# Substitutions in an antibody Fv against an EfeO-type cupredoxin-like protein

The starting design is an antibody Fv with no reliably predicted position on its target, an EfeO-type cupredoxin-like domain-containing protein from Pseudomonadota. All structures and binding outcomes here are computed, not measured.

Target: MLMLFLIATDVVAQTPEFEIEIREHLFYPSELRIPAGQKIKLIIRNLDATPEEFESYELNREKVIVGNSQGIVFIGPLKAGEYPFFGEFNPKTAQGKVIVE

Starting design: VH: EVQLLESGGGLVQPGGSLRLSCAASGFTFSDYIMSWVRQAPGKGLEWVSSIGKDGSKTYYADSVKGRFTISRDNSKNTLYLQMNSLRAEDTAVYYCARIERRGGRPSAALDVWGQGTTVTVSS VL: QAVLTQPASLSASPGASASLTCTLRSGINVGGYTIYWYQQKPGSPPQYLLRYTIEDYKQQGSGVPSRFSGSKDASANAGILLISGLQSEDEADYYCMIIHNGDYVFGGGTKLTVL

Co-folded model of the target and the binder:
């Protein structure tokens, strides 16, 4: 009898995590692919000494990330599509998008 | 001059429906993200919903999600809020608001507001 | 616990200054947010005043006098609206706002009385 003295664990699904770095006023990756229909945790690591503001109107999000620190931005659930983001303090270089599929 | 004018408010019973409209003039409506913000009598401001420029992306406060539907008709320069399954706590003045554009990009500032339309949900 | 807390009321004399606070709850940090400010007079819709992110990235709303200014107090975890040279027309309700987890979140508002 191998019935389930190991009860199937109730795995609490963790929110999927994705990382974005800011270096030299650029986002890495600049195109981030995430699944549709789920809440997503974005970890934004600012490796520059200057502050940056992660900003996206299509995601309805903005967050200031102090130099040499990180910030956490939760997004979704989102429908499939493209969601541009940019750095408000360096908008000509700090650009990217979230691709939801 | 930039103007937003809400209409469609009124008295409705709990469980009822209303459709609000917001007529925009004095700017290129299709270039702007739009929002609804409400204010219950004697209370503060509460964001309700926002809609992207082409209408394809919509966002809702948890308190209205599943009951309210924001939409827009860019050919008529009009923003809409369909309110279903209304509750007493939905009683408020409903403002149409425009999201600022900064350097050709939207910001989060609500830079133009309408005069509001009053919704009363009461039996 | 409210995301943003504002004192319900504040009084100050004409010509004086008023410092209106917008405190973020514990667990979120004012340094990570742009603080938006709105003024609302009785019977009227709100009007956008200004926003403050950091000293190098701030903006006055159209037509808003320079005696209105924004700042942050990191030790208090708060945004600050300073109104100097108070005039009777500054008597109004003042709301702060941030974007938090996809929501436009307003404070409860401060009624400023100019006596």
């Amino acid at each position: 009898m191998l019935m389930l003295f190991l009860i199937a664990t109730d795995v609490v699904a963790q929110t999927p995590e994705f990382e974005i770095e800011i270096r030299e006023h650029l986002f890495y990756p600049s195109e981030l692919r995430i699944p549709a229909g789920q809440k997503i945790k974005l970890i934004i690591r600012n490796l520059d000494a200057t502050p940056e503001e992660f900003e996206s109107y299509e995601l309805n999000r903005e967050k200031v990330i102090v130099g040499n620190s990180q910030g956490i931005v939760f997004i979704g659930p989102l429908k499939a599509g493209e969601y541009p983001f940019f750095g408000e303090f360096n908008p000509k270089t700090a650009q990217g998008k979230v691709i939801v599929e | 001059e930039v103007q937003l004018l809400e209409s469609g408010g009124g008295l409705v019973q709990p469980g009822g429906s209303l459709r609000l409209s917001c007529a925009a003039s004095g700017f290129t409506f299709s270039d702007y993200i739009m929002s609804w913000v409400r204010q219950a009598p004697g209370k503060g401001l509460e964001w309700v919903s926002s809609i992207g420029k082409d209408g394809s992306k919509t966002y809702y406060a948890d308190s209205v999600k599943g009951r309210f539907t924001i939409s827009r008709d860019n050919s008529k320069n009009t923003l809409y809020l369909q309110m279903n399954s209304l509750r007493a706590e939905d009683t408020a003045v409903y403002y149409c608001a425009r999201i600022e554009r900064r350097g050709g990009r939207p910001s989060a500032a609500l830079d133009v507001w309408g005069q509001g339309t009053t919704v009363t949900v009461s039996s | 616990q409210a995301v943003l807390t504002q004192p319900a009321s504040l009084s100050a004399s004409p010509g004086a200054s008023a410092s209106l606070t917008c405190t973020l709850r514990s667990g979120i940090n004012v340094g990570g947010y742009t603080i938006y400010w709105y003024q609302q007079k009785p019977g009227s819709p709100p009007q956008y005043l200004l926003r403050y992110t950091i000293e190098d990235y701030k903006q006055q709303g159209s037509g808003v006098p320079s005696r209105f200014s924004g700042s942050k107090d990191a030790s208090a975890n708060a945004g600050i609206l300073l109104i100097s040279g108070l005039q009777s027309e500054d008597e109004a309700d003042y709301y702060c706002m941030i974007i938090h987890n996809g929501d436009y979140v307003f404070g409860g508002g401060t009624k400023l009385t100019v006596l």

Residues are numbered sequentially along each chain, not by an antibody convention.

## 1. Heavy-chain p.Arg102Gly

Arg102 lies in CDR-H3, with no assignable contacts. Predicted binding with p.Arg102Gly worsens, and the starting design stays. Glycine removes a charge and may loosen the loop, but the mutant's placement is too uncertain to supply an explanation.

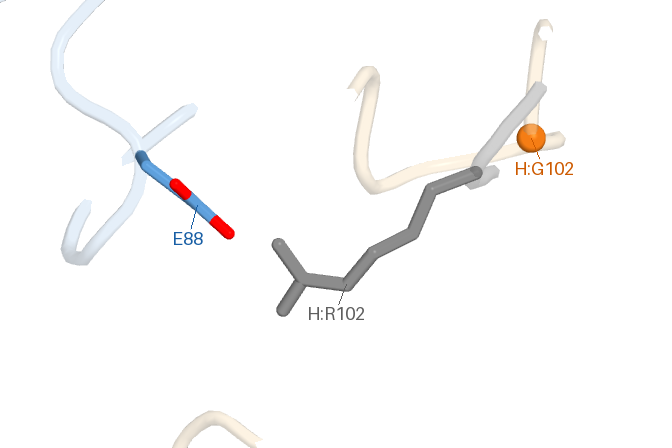
Heavy-chain p.Arg102Gly near target Glu88, with the old side chain gray, the new one orange and target residues blue. Here and below, any dashes link polar atoms that lie close in one sampled model; some don't hold up in repeat predictions, and the text doesn't count them.

## 2. Light-chain p.Gly31Val + p.Tyr57Glu

Gly31 in CDR-L1 and Tyr57 in CDR-L2 also lack assignable partners. As a result of these substitutions, predicted affinity decreases, and both are dropped. The complex remains uncertain, so contacts cannot explain the loss.

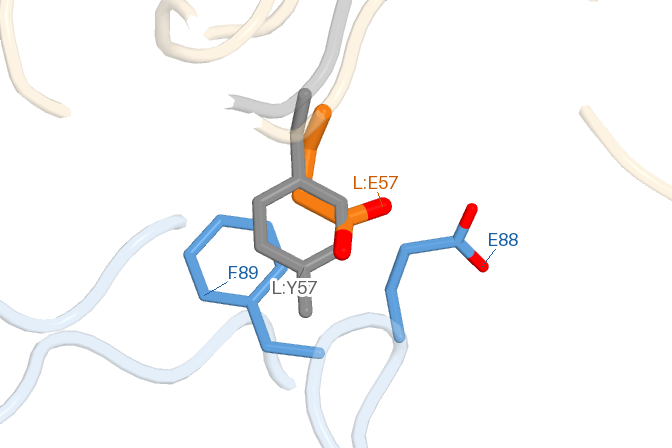
Light-chain p.Tyr57Glu near target Glu88 and Phe89.

## 3. Light-chain p.Thr53Ala

Thr53 sits in CDR-L2, its contacts likewise unknown. In comparison to the best design so far, this mutant shows a gain in predicted affinity and is carried forward. The Fv now takes a defined position, with Ala53 against target Phe89. A small nonpolar side chain probably fits beside that ring better than branched, polar threonine.

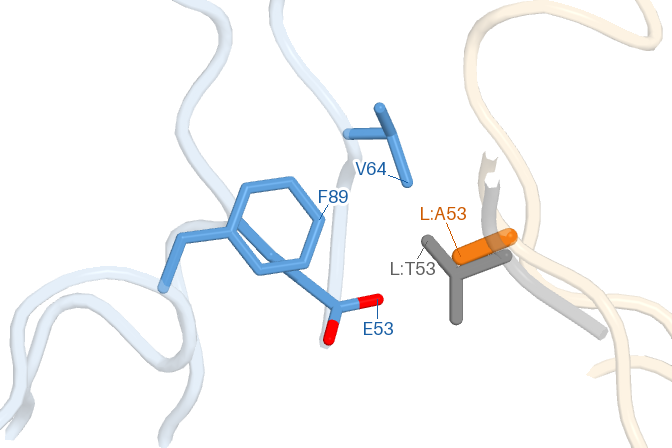
Light-chain p.Thr53Ala with target Glu53, Val64 and Phe89.

## 4. Heavy-chain p.Lys57Tyr + p.Pro106Leu

Lys57 in CDR-H2 lies against target Glu58 and Tyr83, forming a salt bridge with the glutamate, while Pro106 in CDR-H3 meets target Tyr57. Predicted binding with the pair holds, and neither is adopted. The new tyrosine rests on target Tyr57 and Glu58, and leucine keeps proline's contact. Aromatic packing may offset the lost salt bridge.

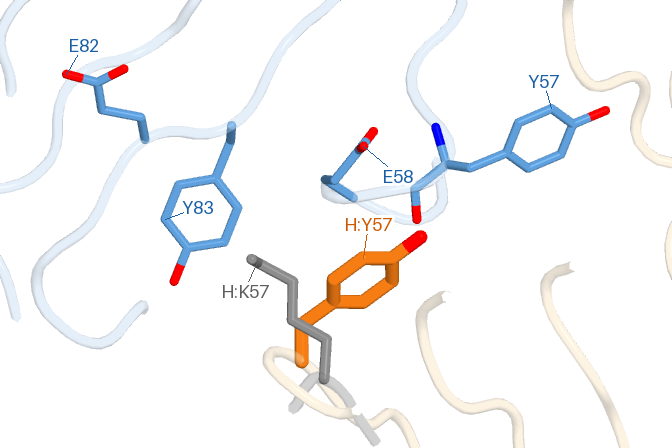
Heavy-chain p.Lys57Tyr with target Tyr57, Glu58 and Tyr83.

## 5. Light-chain p.Tyr36Phe + p.Tyr57His

Tyr36 in CDR-L1 hydrogen-bonds to target Glu62, and light-chain Tyr57 to the backbone of target Phe89. As a result of the substitutions, computed affinity decreases, so they are set aside. Both new rings still pack against these partners, but neither hydrogen-bonds. The cost may come from depriving Glu62 of a donor or from histidine's smaller, more polar ring.

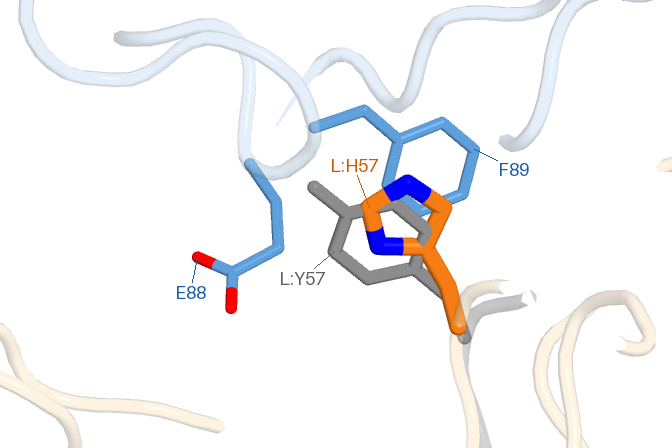
Light-chain p.Tyr57His beside target Glu88 and Phe89.

## 6. Light-chain p.Tyr57Ile + p.Gly102Glu

Tyr57 contacts target Phe89, and the backbone of Gly102 in CDR-L3 hydrogen-bonds to target Asn60. Compared with the best design so far, this mutant shows a large loss of predicted affinity and is discarded. The Fv no longer has a dependable placement. Losing the ring or crowding the glycine site could be responsible.

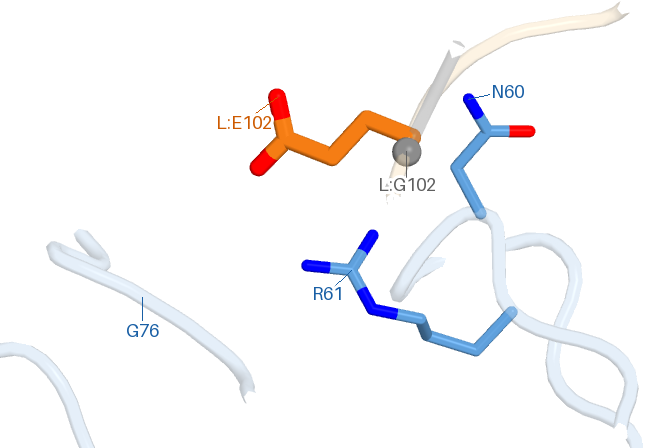
Light-chain p.Gly102Glu near target Asn60, Arg61 and Gly76.

## 7. Heavy-chain p.Ser107Thr + light-chain p.Gly31Ala

Ser107 in CDR-H3 grazes target Glu55, and Gly31 just reaches target Val64. Modelled binding with these substitutions improves, and both are kept. The light contacts persist, and Ala31 also brushes target Val66. The added methyl groups may fill space or steady the loops, although their effects cannot be separated.

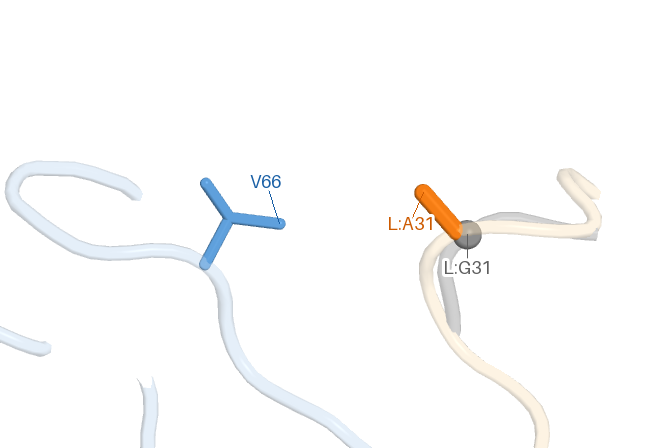
Light-chain p.Gly31Ala beside target Val66.

## 8. Light-chain p.Tyr57Phe

Tyr57 both rests against target Phe89 and hydrogen-bonds to its backbone. After this substitution, predicted affinity holds, and tyrosine stays. Phenylalanine preserves the packing without the bond, suggesting that the ring matters more than its hydroxyl.

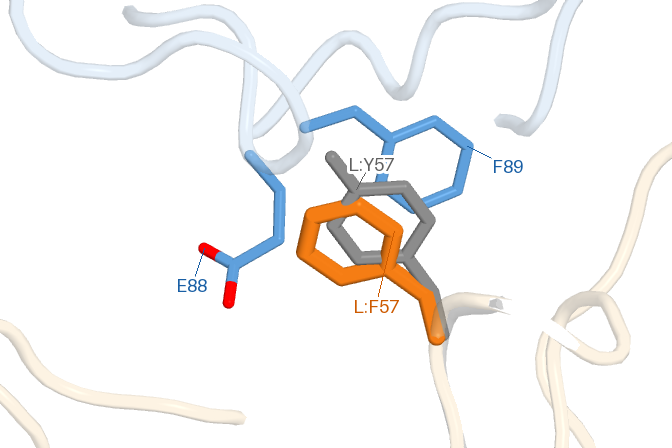
Light-chain p.Tyr57Phe beside target Glu88 and Phe89.

## 9. Heavy-chain p.Pro106Ser + light-chain p.Thr34Ser

Pro106 lies against target Tyr57, and Thr34 in CDR-L1 hydrogen-bonds to target Glu53. Relative to the best design so far, the mutant shows essentially no change in predicted affinity and is not retained. Both contacts survive, Ser106 adds hydrogen bonding to target Tyr57, and light-chain Arg51 gains salt bridges to target Glu53 and Glu88. These polar interactions may only repay the cost of displacing water.

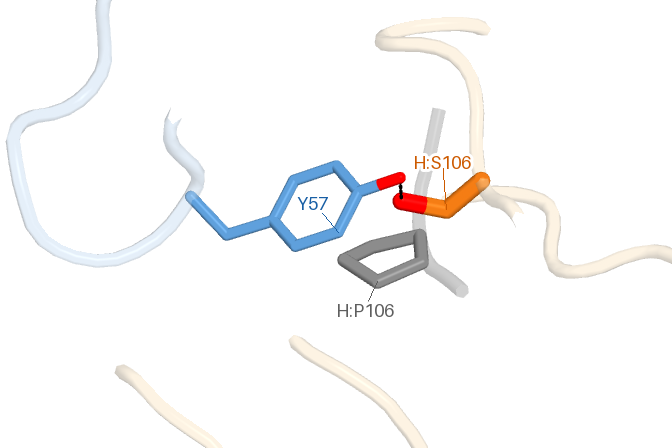
Heavy-chain p.Pro106Ser beside target Tyr57.

## 10. Light-chain p.Tyr57Ile + p.Gly102Leu

Tyr57 and Gly102 engage target Phe89 and Asn60, respectively. Predicted binding with this pair worsens sharply, and it is rejected. As in mutant 6, the placement becomes uncertain. Glutamate's charge alone therefore seems unlikely to explain that earlier loss, since both mutants remove the ring and add bulk at the glycine.

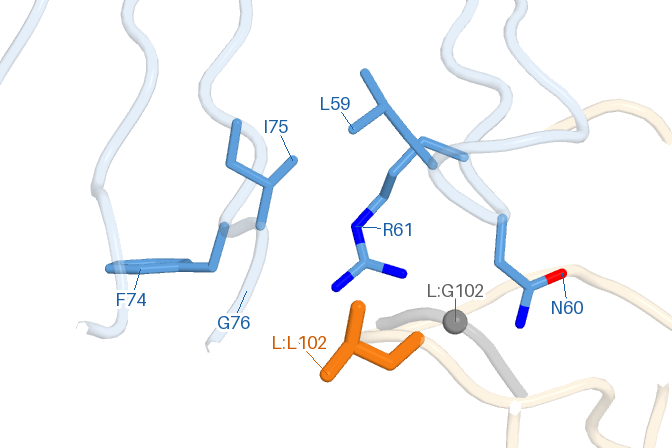
Light-chain p.Gly102Leu near target Leu59, Asn60, Arg61 and Phe74 to Gly76.

## 11. Light-chain p.Ile54Thr + p.Tyr104Arg

Ile54 in CDR-L2 nestles against target Pro51 and Phe89, while Tyr104 in CDR-L3 skims target Asn60. As a result of the substitutions, predicted affinity increases, and both go forward. Thr54 only grazes Pro51, and Arg104 only grazes Asn60. Light-chain Tyr57 gains packing against Pro51 but loses its bond to Phe89. These contacts do not clearly explain the gain, though arginine may suit this acidic site.

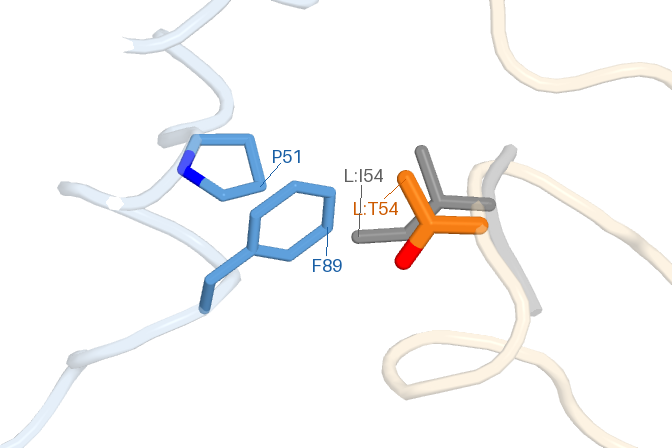
Light-chain p.Ile54Thr with target Pro51 and Phe89.

## 12. Light-chain p.Ile99Arg + p.Gly102Tyr

In CDR-L3, Ile99 rests on target Glu62 and Gly102 bonds to target Asn60. Against the best design so far, this mutant shows a large loss of computed affinity and is dropped. Yet the old contacts remain, Arg99 adds a salt bridge to Glu62 and a hydrogen bond to Asn60, and Tyr102 meets target Arg61 and bonds to the Gly76 backbone. Accommodating larger side chains may cost more than these contacts return.

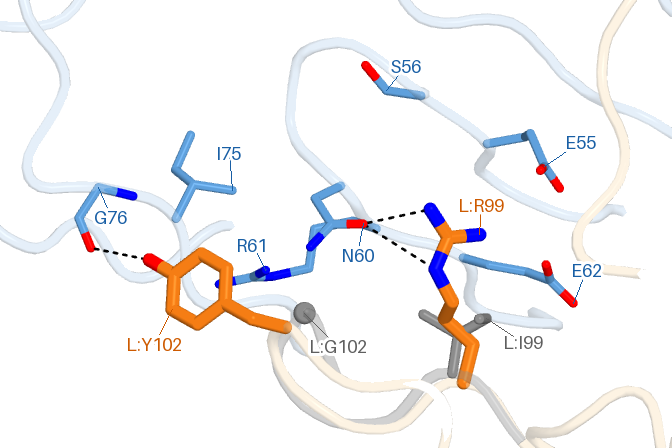
Light-chain p.Ile99Arg + p.Gly102Tyr with target Asn60, Arg61, Glu62 and Gly76.

## 13. Heavy-chain p.Ala108Ser + light-chain p.Asn101Asp

Ala108 in CDR-H3 lightly contacts target Glu55 and Glu62, and Asn101 in CDR-L3 brushes target Arg61. Predicted binding with the pair improves, and both are retained. Ser108 hydrogen-bonds to Glu62, while Asp101 stays near positively charged Arg61; either could help. The backbones of heavy-chain Ile51, Gly52 and Lys57 also gain bonds to target Tyr57, although Lys57 loses its salt bridge and heavy-chain Pro106 its packing.

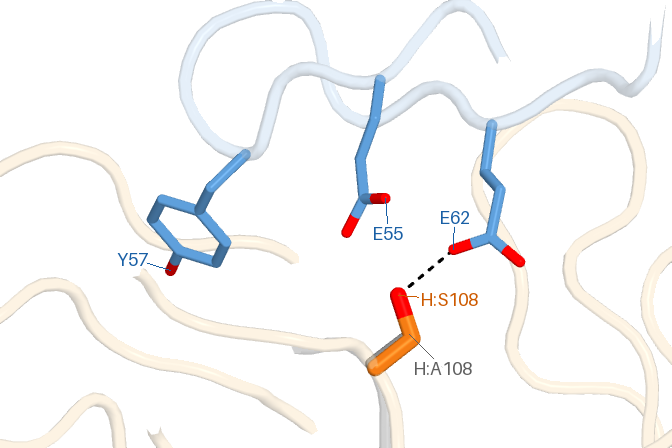
Heavy-chain p.Ala108Ser with target Glu55, Tyr57 and Glu62.

## 14. Heavy-chain p.Thr107Tyr + light-chain p.Gly102Asp

Thr107 just reaches target Glu55 and Glu88, and Gly102 bonds to target Asn60. As a result of these substitutions, modelled affinity decreases steeply, and neither is kept. Tyr107 packs and hydrogen-bonds with Glu88, while Asp102 keeps the backbone bond and meets target Arg61. Heavy-chain Lys57 and Tyr59 lose contacts with target Tyr57 as Pro106 regains its own, suggesting that added bulk shifts the interface.

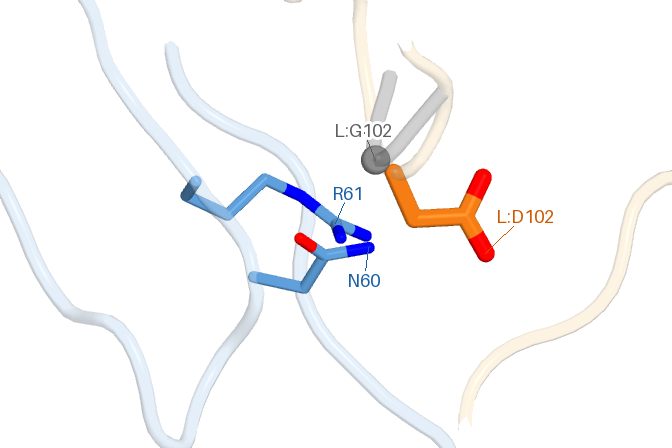
Light-chain p.Gly102Asp beside target Asn60 and Arg61.

## 15. Heavy-chain p.Gly52Ile

Gly52 in CDR-H2 bonds through its backbone to target Tyr57. In comparison to the best design so far, the mutant shows about the same predicted affinity, so glycine stays. Isoleucine only skims target Tyr57 and Glu58. Backbone bonds from heavy-chain positions 51, 52 and 57 disappear, but Pro106 now packs and bonds with that tyrosine, perhaps compensating.

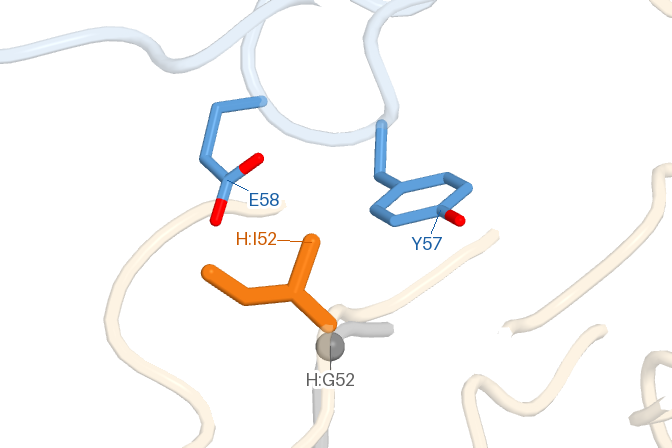
Heavy-chain p.Gly52Ile near target Tyr57 and Glu58.

## 16. Heavy-chain p.Arg105Val + p.Thr107Arg

Arg105 in CDR-H3 lies across target Phe86 and Pro91, while Thr107 grazes target Glu55 and Glu88. Computed binding with the pair worsens, and it is set aside. Val105 scarcely reaches Phe86, and heavy-chain Ile51 loses its bond to target Tyr57. Arg107 contacts Phe86 and forms a salt bridge with Glu88, which may not make up for the long side chain lost at 105.

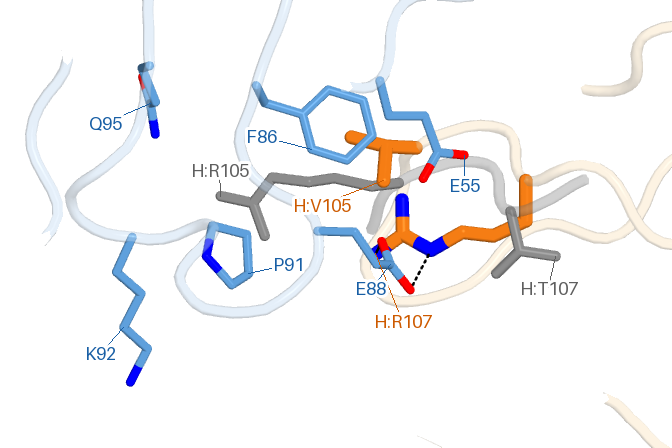
Heavy-chain p.Arg105Val + p.Thr107Arg with target Glu55, Phe86, Glu88 and Pro91.

## 17. Heavy-chain p.Ile99Gly + p.Pro106Asp

In CDR-H3, Ile99 has no persistent target contact, and Pro106 now brushes target Glu55 and Phe86. As a result of the substitutions, predicted affinity increases, and both are kept. Gly99 also lacks a steady partner, Asp106 merely grazes Glu55, Phe86 and Glu88, and light-chain Arg104 gains a hydrogen bond to target Asn60. Direct contacts explain little, so a change in loop shape may be involved.

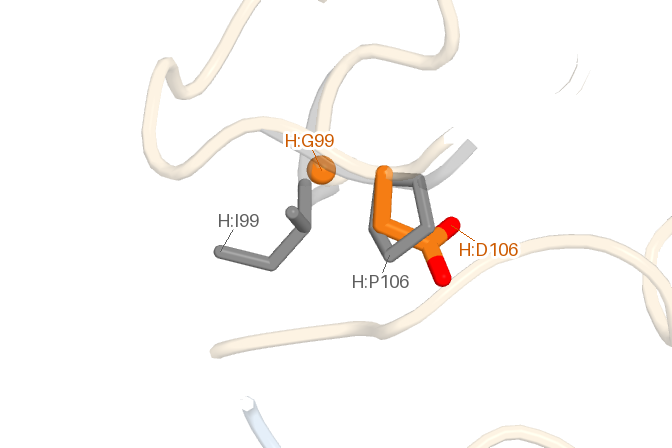
Heavy-chain p.Ile99Gly + p.Pro106Asp, with no target residue close enough to show.

## The resulting design and the target's preferences

Mutant 17 is the best overall, with predicted binding far better than at the start. It carries heavy-chain p.Ile99Gly + p.Pro106Asp + p.Ser107Thr + p.Ala108Ser and light-chain p.Gly31Ala + p.Thr53Ala + p.Ile54Thr + p.Asn101Asp + p.Tyr104Arg.

Final design: VH: EVQLLESGGGLVQPGGSLRLSCAASGFTFSDYIMSWVRQAPGKGLEWVSSIGKDGSKTYYADSVKGRFTISRDNSKNTLYLQMNSLRAEDTAVYYCARGERRGGRDTSALDVWGQGTTVTVSS VL: QAVLTQPASLSASPGASASLTCTLRSGINVAGYTIYWYQQKPGSPPQYLLRYATEDYKQQGSGVPSRFSGSKDASANAGILLISGLQSEDEADYYCMIIHDGDRVFGGGTKLTVL

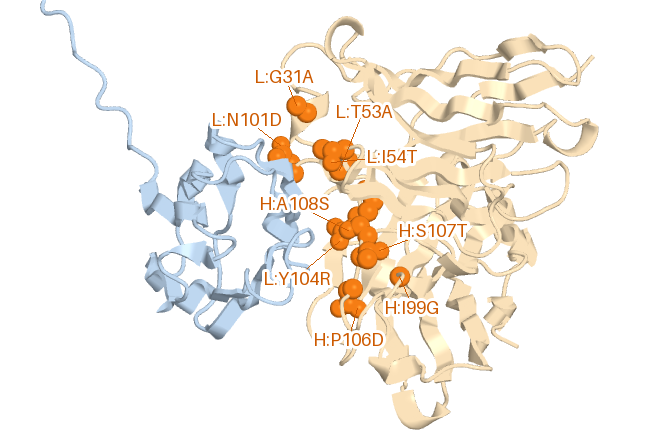
The final complex, with the target pale blue, the binder pale orange and side chains that differ from the start as orange spheres.

Around target Phe89, the predictions favor a small alanine at light-chain 53 and a tyrosine or phenylalanine ring at light-chain 57, preferences supported by single substitutions. At the target's glutamates they favor hydrogen-bond donors and positive charges: light-chain Tyr36 and heavy-chain Ser108 for Glu62, light-chain Thr34 for Glu53, and light-chain Arg51 and heavy-chain Arg105 for Glu88. The long Arg105 side chain also covers target Phe86 and Pro91.

Target Tyr57 is held by CDR-H2 backbone bonds and by packing from heavy-chain Ile33, Lys57 and Tyr59, in a region that tolerates some variation. Light-chain Gly32, Tyr33, Gly102 and Arg104 hydrogen-bond along the target strand from Asn60 to Val64.

The predictions favor keeping glycine at light-chain 102, since every mutant replacing it fares far worse, although each also carries a second substitution. With the same caveat, they argue against shortening heavy-chain Arg105, placing a large residue at heavy-chain 107, or removing the ring at light-chain 57. Small side chains that fit generally fare better here than large ones that add contacts.